# Swapping residues on a nanobody against a bacterial cytoplasmic protein

Target, a bacterial cytoplasmic protein: MPTQPLDPLTAREHTSRHRDALEASALCGCFYCLTTFPPTEIQEWWDDETTAVCPHCGVDAIIGDSVVALTPEFLKAMQAYWFQD

Starting nanobody, numbered sequentially: QVKLEESGGGSVQTGGSLRLTCAASGRTDSLEIMGWFRQAPGKEREFVSGIGLNSDRTGYADSVKGRFTISRDNAKNTVDLQMNSLKPEDTAIYYCAALVNWFISGREELYKYWGQGTQVTVSS

Modelled complex:
Amino acid sequence: MPTQPLDPLTAREHTSRHRDALEASALCGCFYCLTTFPPTEIQEWWDDETTAVCPHCGVDAIIGDSVVALTPEFLKAMQAYWFQD
Amino acid sequence: QVKLEESGGGSVQTGGSLRLTCAASGRTDSLEIMGWFRQAPGKEREFVSGIGLNSDRTGYADSVKGRFTISRDNAKNTVDLQMNSLKPEDTAIYYCAALVNWFISGREELYKYWGQGTQVTVSS
Repeated sequence: MPTQPLDPLTAREHTSRHRDALEASALCGCFYCLTTFPPTEIQEWWDDETTAVCPHCGVDAIIGDSVVALTPEFLKAMQAYWFQD
Repeated sequence: QVKLEESGGGSVQTGGSLRLTCAASGRTDSLEIMGWFRQAPGKEREFVSGIGLNSDRTGYADSVKGRFTISRDNAKNTVDLQMNSLKPEDTAIYYCAALVNWFISGREELYKYWGQGTQVTVSS
């Protein structure tokens, strides 16, 4: 389990074409709606079935715990950076 | 200010094809995503497809996967939606939309700019 924080731009690199990383994760988090869920809940994929769509909100803003610690603080920081005006 | 103008709508029989174009003009340098929504009579507007303007990412609603293809031409500031194998349930007003966030979204409230819409009618 990774323990180091990622800045938002570096973390973005892990939010597309990331199916292998998600399937290697115990939990995935969406930083638009701030939900967490196992990768088996993902039902919709984009980018030739390689980029996950959040099963709760429909935004492709998902990252898995194989690459980052999914703390509430991390997800809120990502939400603020990418989705707040 | 960004202006989006759709073209290419019309009537076609089931199984036919249409190609929609959305042209963006004005201060387009901040746009990250362009896409299409549609609204059938009596229904809520729904996401159809989106494309990253500065990446090769695309998204498609499940109901159109394999039949619709989104593409872009950054030199012309246009996005096209090629619609093949059309069905009567594809009948709707199709809206071009754009947003400044890098992530593709099926949520209409994230889209800052909208076109006026173009009618697509698919007869049986």

Every structure, gain, loss and neutral result here is a computational estimate rather than a measurement.

## Mutant 1

Problem: With the starting nanobody as the reference, what does Asp56Glu + Ile104Arg do?

Solution: The modelled interaction gets much weaker. In the reference, CDR2's Asp56 forms a salt bridge with target Arg17, and CDR3's Ile104 rests against target Trp46. Arginine may suit that hydrophobic contact poorly, but the mutant cannot be placed reliably, leaving the cause uncertain.

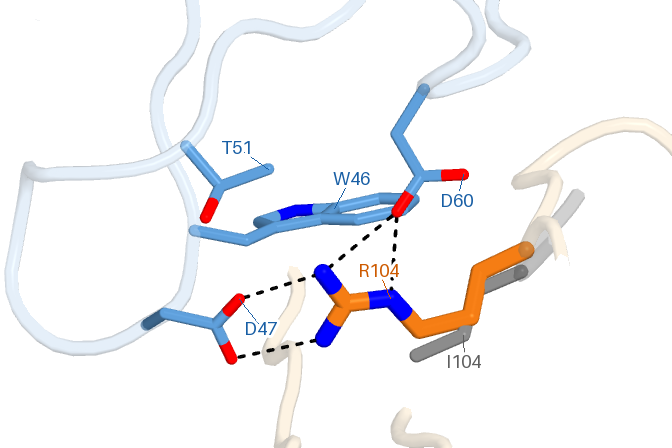
Ile104Arg near target Trp46 and Asp60, with the old side chain gray, the new one orange and target residues blue. These views use one predicted model apiece and draw its polar contacts as dashes; some don't hold up in repeat predictions, and the text doesn't count them.

## Mutant 2

Problem: How does Arg57His + Thr58Leu fare in CDR2?

Solution: It brings a predicted loss. Arg57's salt bridge to target Asp60 gives way to histidine hydrogen bonds with target Asp47 and Asp60, while Leu58 keeps backbone bonding to Asp47. A mostly neutral histidine probably complements these acids less well.

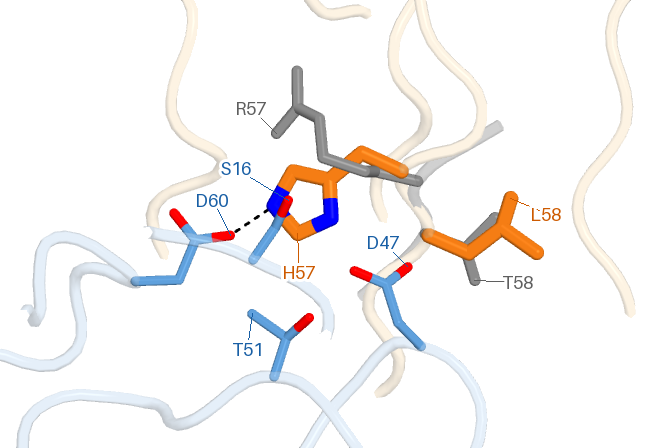
Arg57His + Thr58Leu beside target Asp47 and Asp60.

## Mutant 3

Problem: What happens when Gly59Arg adds a side chain to CDR2?

Solution: A large predicted loss follows. Glycine only grazes target Trp46, whereas arginine lies against it and bonds to target Gly58's backbone. However, framework Tyr60 loses its hydrogen bond to Trp46, and framework Lys65 its salt bridge to target Glu49, suggesting that the bulk displaces neighbours.

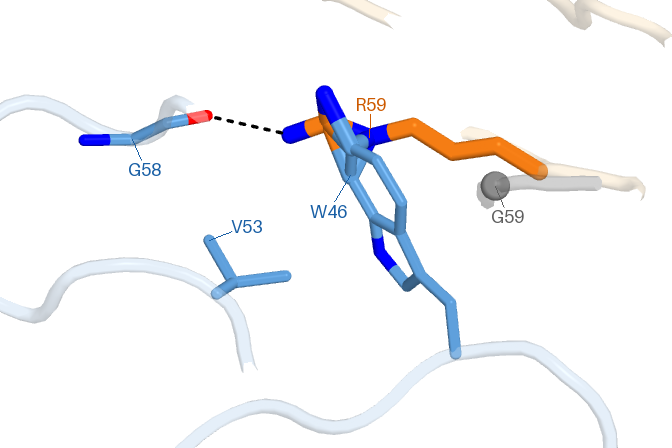
Gly59Arg near target Trp46 and Gly58.

## Mutant 4

Problem: What does Trp102Asp do in CDR3?

Solution: The modelled interaction is essentially unchanged. Packing against target Arg12 becomes a salt bridge, perhaps offset as binder Asn101 leaves target Phe83 and binder Phe103 leaves target Thr15. The swap is not kept.

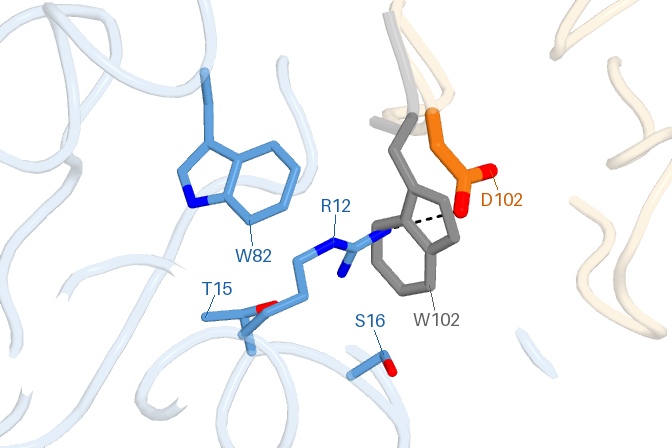
Trp102Asp beside target Arg12 and Trp82.

## Mutant 5

Problem: What comes of Thr58Ile + Phe103Ile, spanning CDR2 and CDR3?

Solution: The modelled interaction weakens. Ile58 retains backbone bonding to target Asp47. Phe103 occupies a target pocket that includes Phe31, Trp82 and Phe83, but isoleucine reaches only Asp60 and Phe83 there, probably underfilling it.

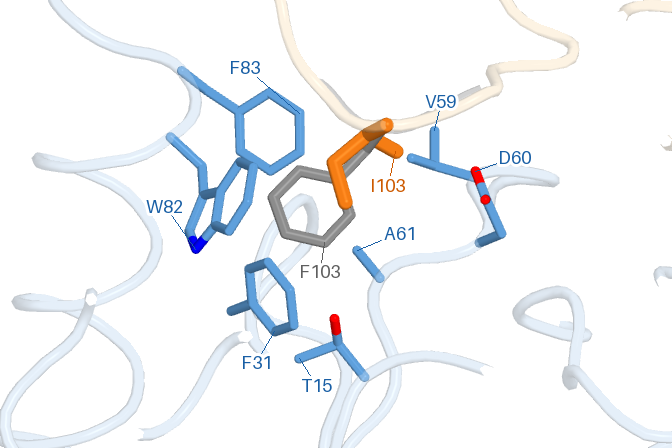
Phe103Ile among target Phe31, Trp82 and Phe83.

## Mutant 6

Problem: How does CDR3 respond to Asn101Leu + Phe103Gln?

Solution: The predicted loss is large, and no dependable binding arrangement emerges. Leucine cannot reproduce Asn101's side-chain hydrogen bond to target Trp82's backbone, and glutamine is a polar substitute for Phe103's ring. Either could contribute.

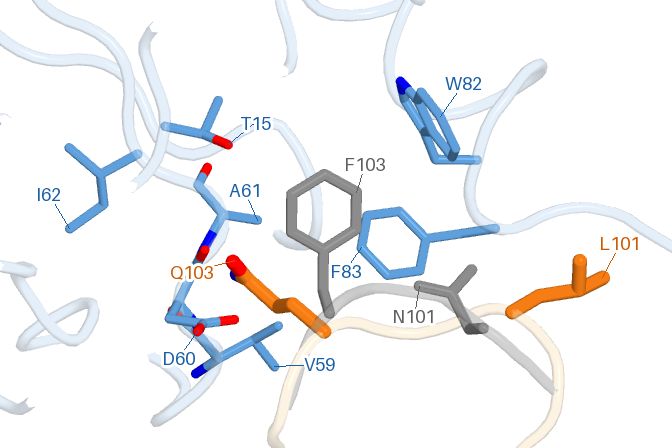
Asn101Leu + Phe103Gln laid onto the reference pose, near target Trp82 and Phe83.

## Mutant 7

Problem: What is the effect of Asp56Gln + Asn101Met?

Solution: The modelled interaction gets weaker. Gln56 keeps a backbone hydrogen bond to target Arg17 but gives up the salt bridge. Met101 still touches target Phe83 but no longer bonds to target Trp82. Both missing polar links may matter.

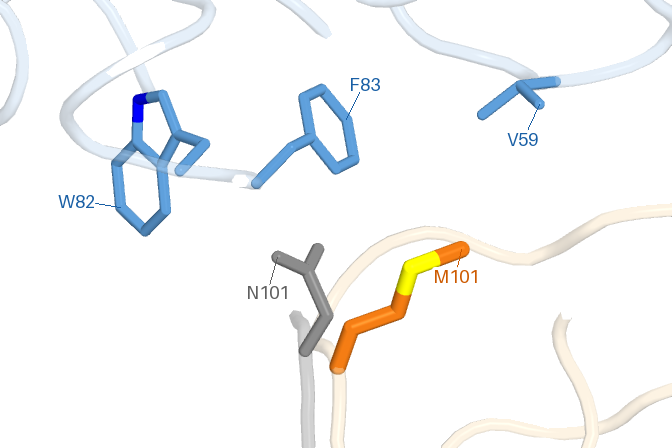
Asn101Met beside target Trp82 and Phe83.

## Mutant 8

Problem: Where does Trp102Tyr + Ile104Leu lead?

Solution: To a predicted gain, making this the new reference. Like their predecessors, Tyr102 leans on target Arg12, and Leu104 meets target Trp46 while its backbone bonds to target Asp60. These similar contacts neither explain the gain nor single out a swap.

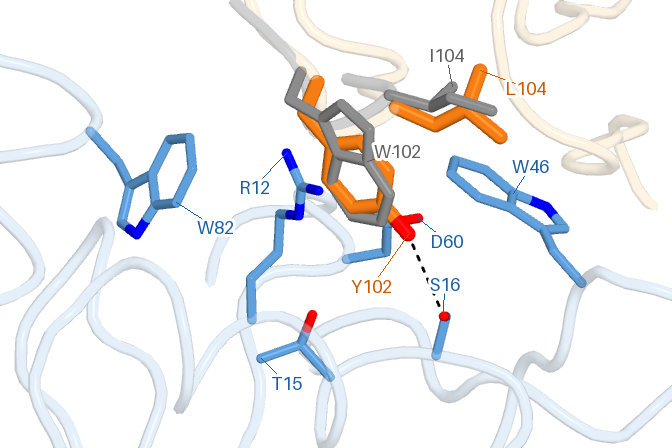
Trp102Tyr + Ile104Leu with target Arg12, Trp46 and Asp60.

## Mutant 9

Problem: How does Tyr102Phe + Phe103Leu compare?

Solution: It gives a predicted loss. Phe102 keeps target Arg12 and adds Trp82. Leu103 still meets the pocket's aromatic residues but loses target Arg12, Thr15 and Ala61, suggesting a less complete fit.

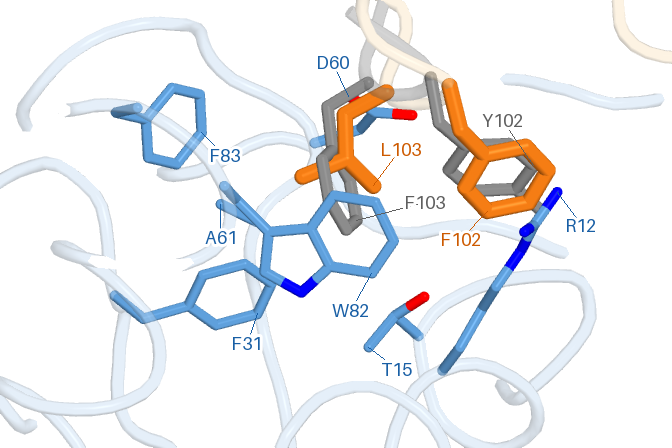
Tyr102Phe + Phe103Leu near target Arg12, Phe31 and Trp82.

## Mutant 10

Problem: What about Tyr102Arg + Leu104Tyr?

Solution: The modelled interaction becomes far weaker. Arg102 hardly reaches target Arg12, possibly through charge repulsion. Tyr104 packs against target Asp60 instead of Trp46, and framework Tyr60 loses its bond to that tryptophan.

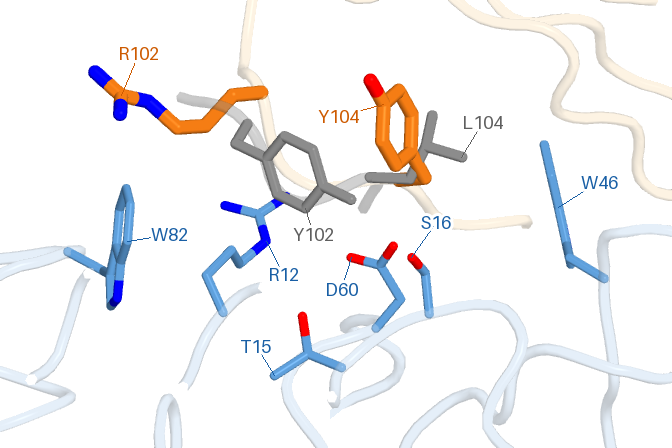
Tyr102Arg + Leu104Tyr near target Arg12, Trp46 and Asp60.

## Mutant 11

Problem: What happens when Ser105Ala removes a CDR3 hydroxyl?

Solution: The modelled interaction gets stronger, and Ala105 joins the reference. Serine sits against target Val59, while alanine only brushes target Trp46, Gly58 and Val59. The contacts offer no clear explanation, though alanine may avoid the cost of partly burying a hydroxyl.

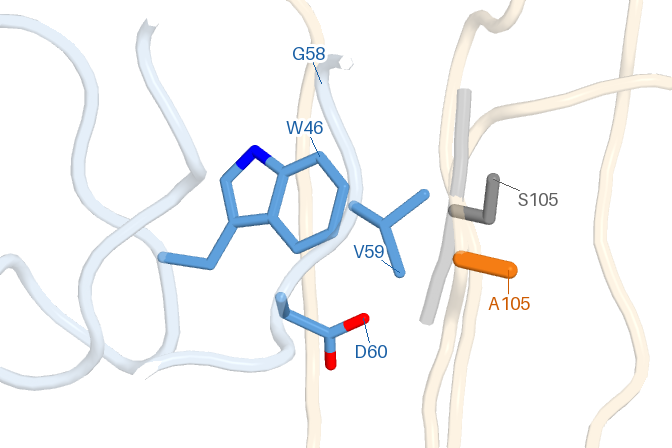
Ser105Ala beside target Trp46, Gly58 and Val59.

## Mutant 12

Problem: How does Thr58Val + Ala105Trp fare?

Solution: It produces a large predicted loss. Val58 preserves backbone bonding to target Asp47. Trp105 settles against target Trp46, while binder Leu104 shifts from there to target Tyr32, Val59 and Phe83. The big ring seems to crowd out its neighbour.

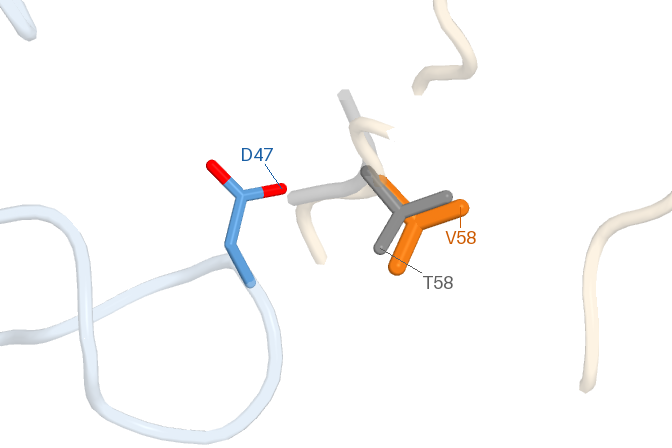
Thr58Val beside target Asp47.

## Mutant 13

Problem: What does Arg57Met + Phe103Tyr change?

Solution: The modelled interaction weakens sharply. Methionine forfeits Arg57's salt bridges to target Asp47 and Asp60. Tyr103 keeps the pocket contacts and adds a hydrogen bond to target Thr15, so the lost charge is the likelier cause, although neither swap is tested alone.

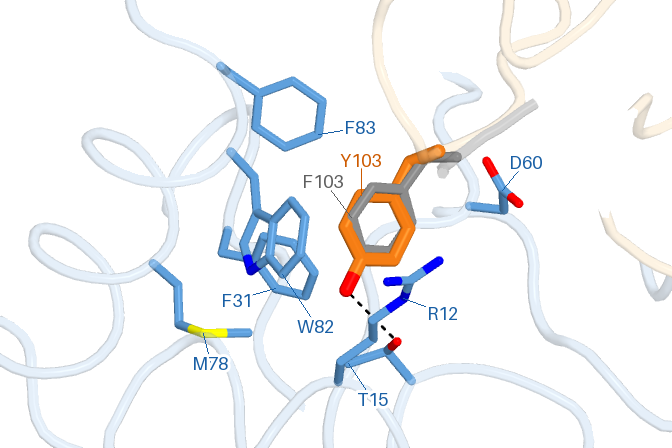
Phe103Tyr among target Thr15, Phe31 and Trp82.

## Mutant 14

Problem: What does Phe103Ser do by itself?

Solution: It causes a large predicted loss. Serine hydrogen-bonds to target Asp60, but the ring's packing against target Thr15, Phe31, Asp60, Trp82 and Phe83 disappears. A polar bond apparently cannot replace a filled pocket.

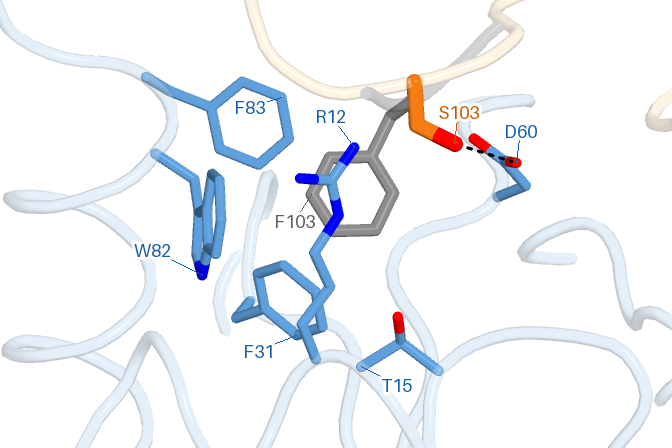
Phe103Ser with target Phe31, Asp60 and Phe83.

## Mutant 15

Problem: And Leu104Tyr on its own?

Solution: The modelled interaction gets much weaker. Tyrosine retains leucine's contact with target Trp46 and engages target Asp60 more, yet framework Tyr60 loses its bond to Trp46, as in mutant 10. The ring may be too bulky here.

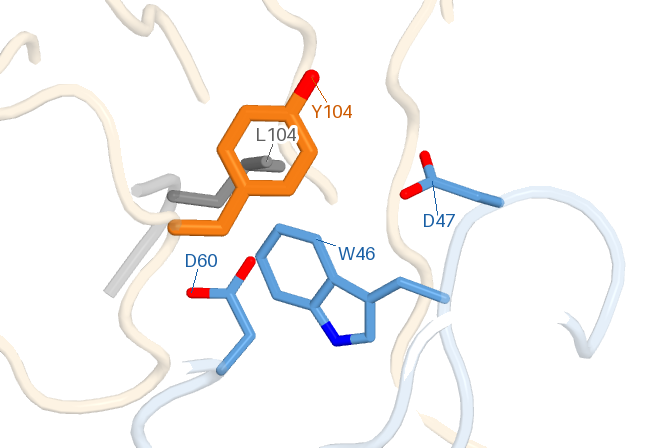
Leu104Tyr near target Trp46, Asp47 and Asp60.

## Mutant 16

Problem: What follows from Leu104Ile + Gly106Lys in CDR3?

Solution: A predicted gain, and both swaps enter the reference. Where glycine only skims target Trp46 and Gly58, Lys106 lies against both, bonds to Gly58's backbone and forms a salt bridge with target Glu44. Ile104 keeps target Trp46 and regains backbone-to-backbone bonding with target Asp60. Lysine's greasy stem and charged tip plausibly suit this patch, though its share is not isolated.

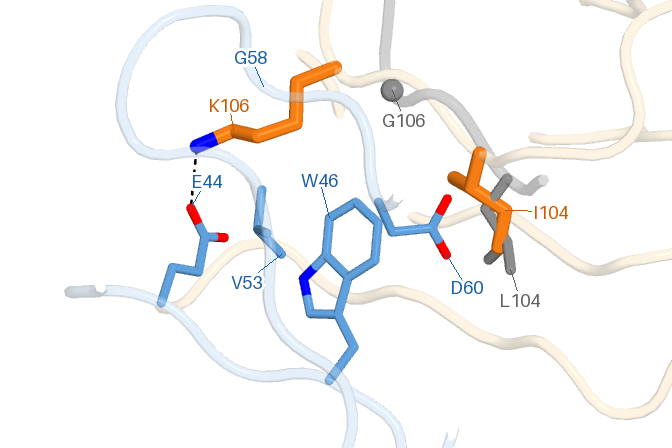
Leu104Ile + Gly106Lys with target Glu44, Trp46, Gly58 and Asp60.

## Mutant 17

Problem: How does Tyr102Ile + Phe103Leu turn out?

Solution: The predicted loss is large. Ile102 maintains contact with target Arg12 and Trp82, but Leu103 loses target Thr15, Phe31, Ala61 and Trp82. An underfilled pocket is again the likely reason.

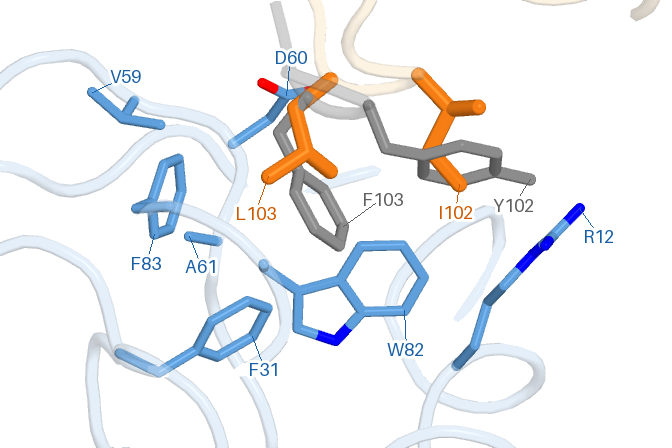
Tyr102Ile + Phe103Leu near target Arg12, Phe31, Trp82 and Phe83.

## What this target wants

The best design is mutant 16, a large predicted gain over the start. It carries Trp102Tyr + Ser105Ala + Gly106Lys, with position 104 back to isoleucine.

Final nanobody: QVKLEESGGGSVQTGGSLRLTCAASGRTDSLEIMGWFRQAPGKEREFVSGIGLNSDRTGYADSVKGRFTISRDNAKNTVDLQMNSLKPEDTAIYYCAALVNYFIAKREELYKYWGQGTQVTVSS

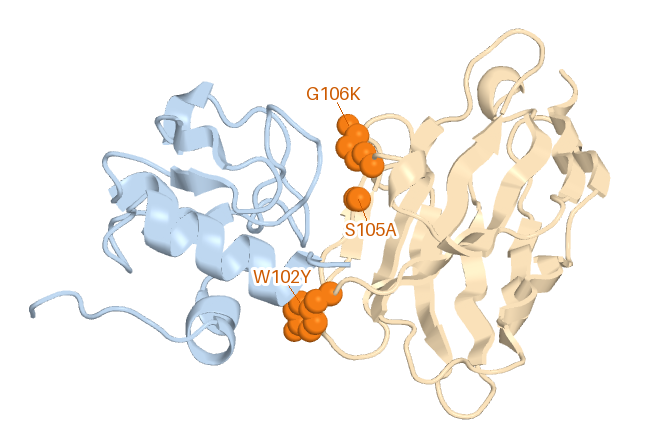
The final complex, target pale blue and binder pale orange, with side chains that differ from the start as orange spheres.

In CDR3, the predictions favor phenylalanine at 103 to fill the target's aromatic pocket, and isoleucine or leucine at 104 against target Trp46. Around these, they favor Asn101 bonding to target Trp82, Tyr102 beside target Arg12, a small alanine at 105, and Lys106 reaching target Glu44.

In CDR2, they favor a positive Arg57 facing target Asp60, and glycine at 59, which appears to let framework Tyr60 and Lys65 keep their polar contacts.

The predictions argue against smaller or nonaromatic residues at binder position 103, tyrosine at 104 and arginine at 59. Less certainly, since the evidence comes from paired swaps, they also disfavor tryptophan at 105 and removing the charge at 57.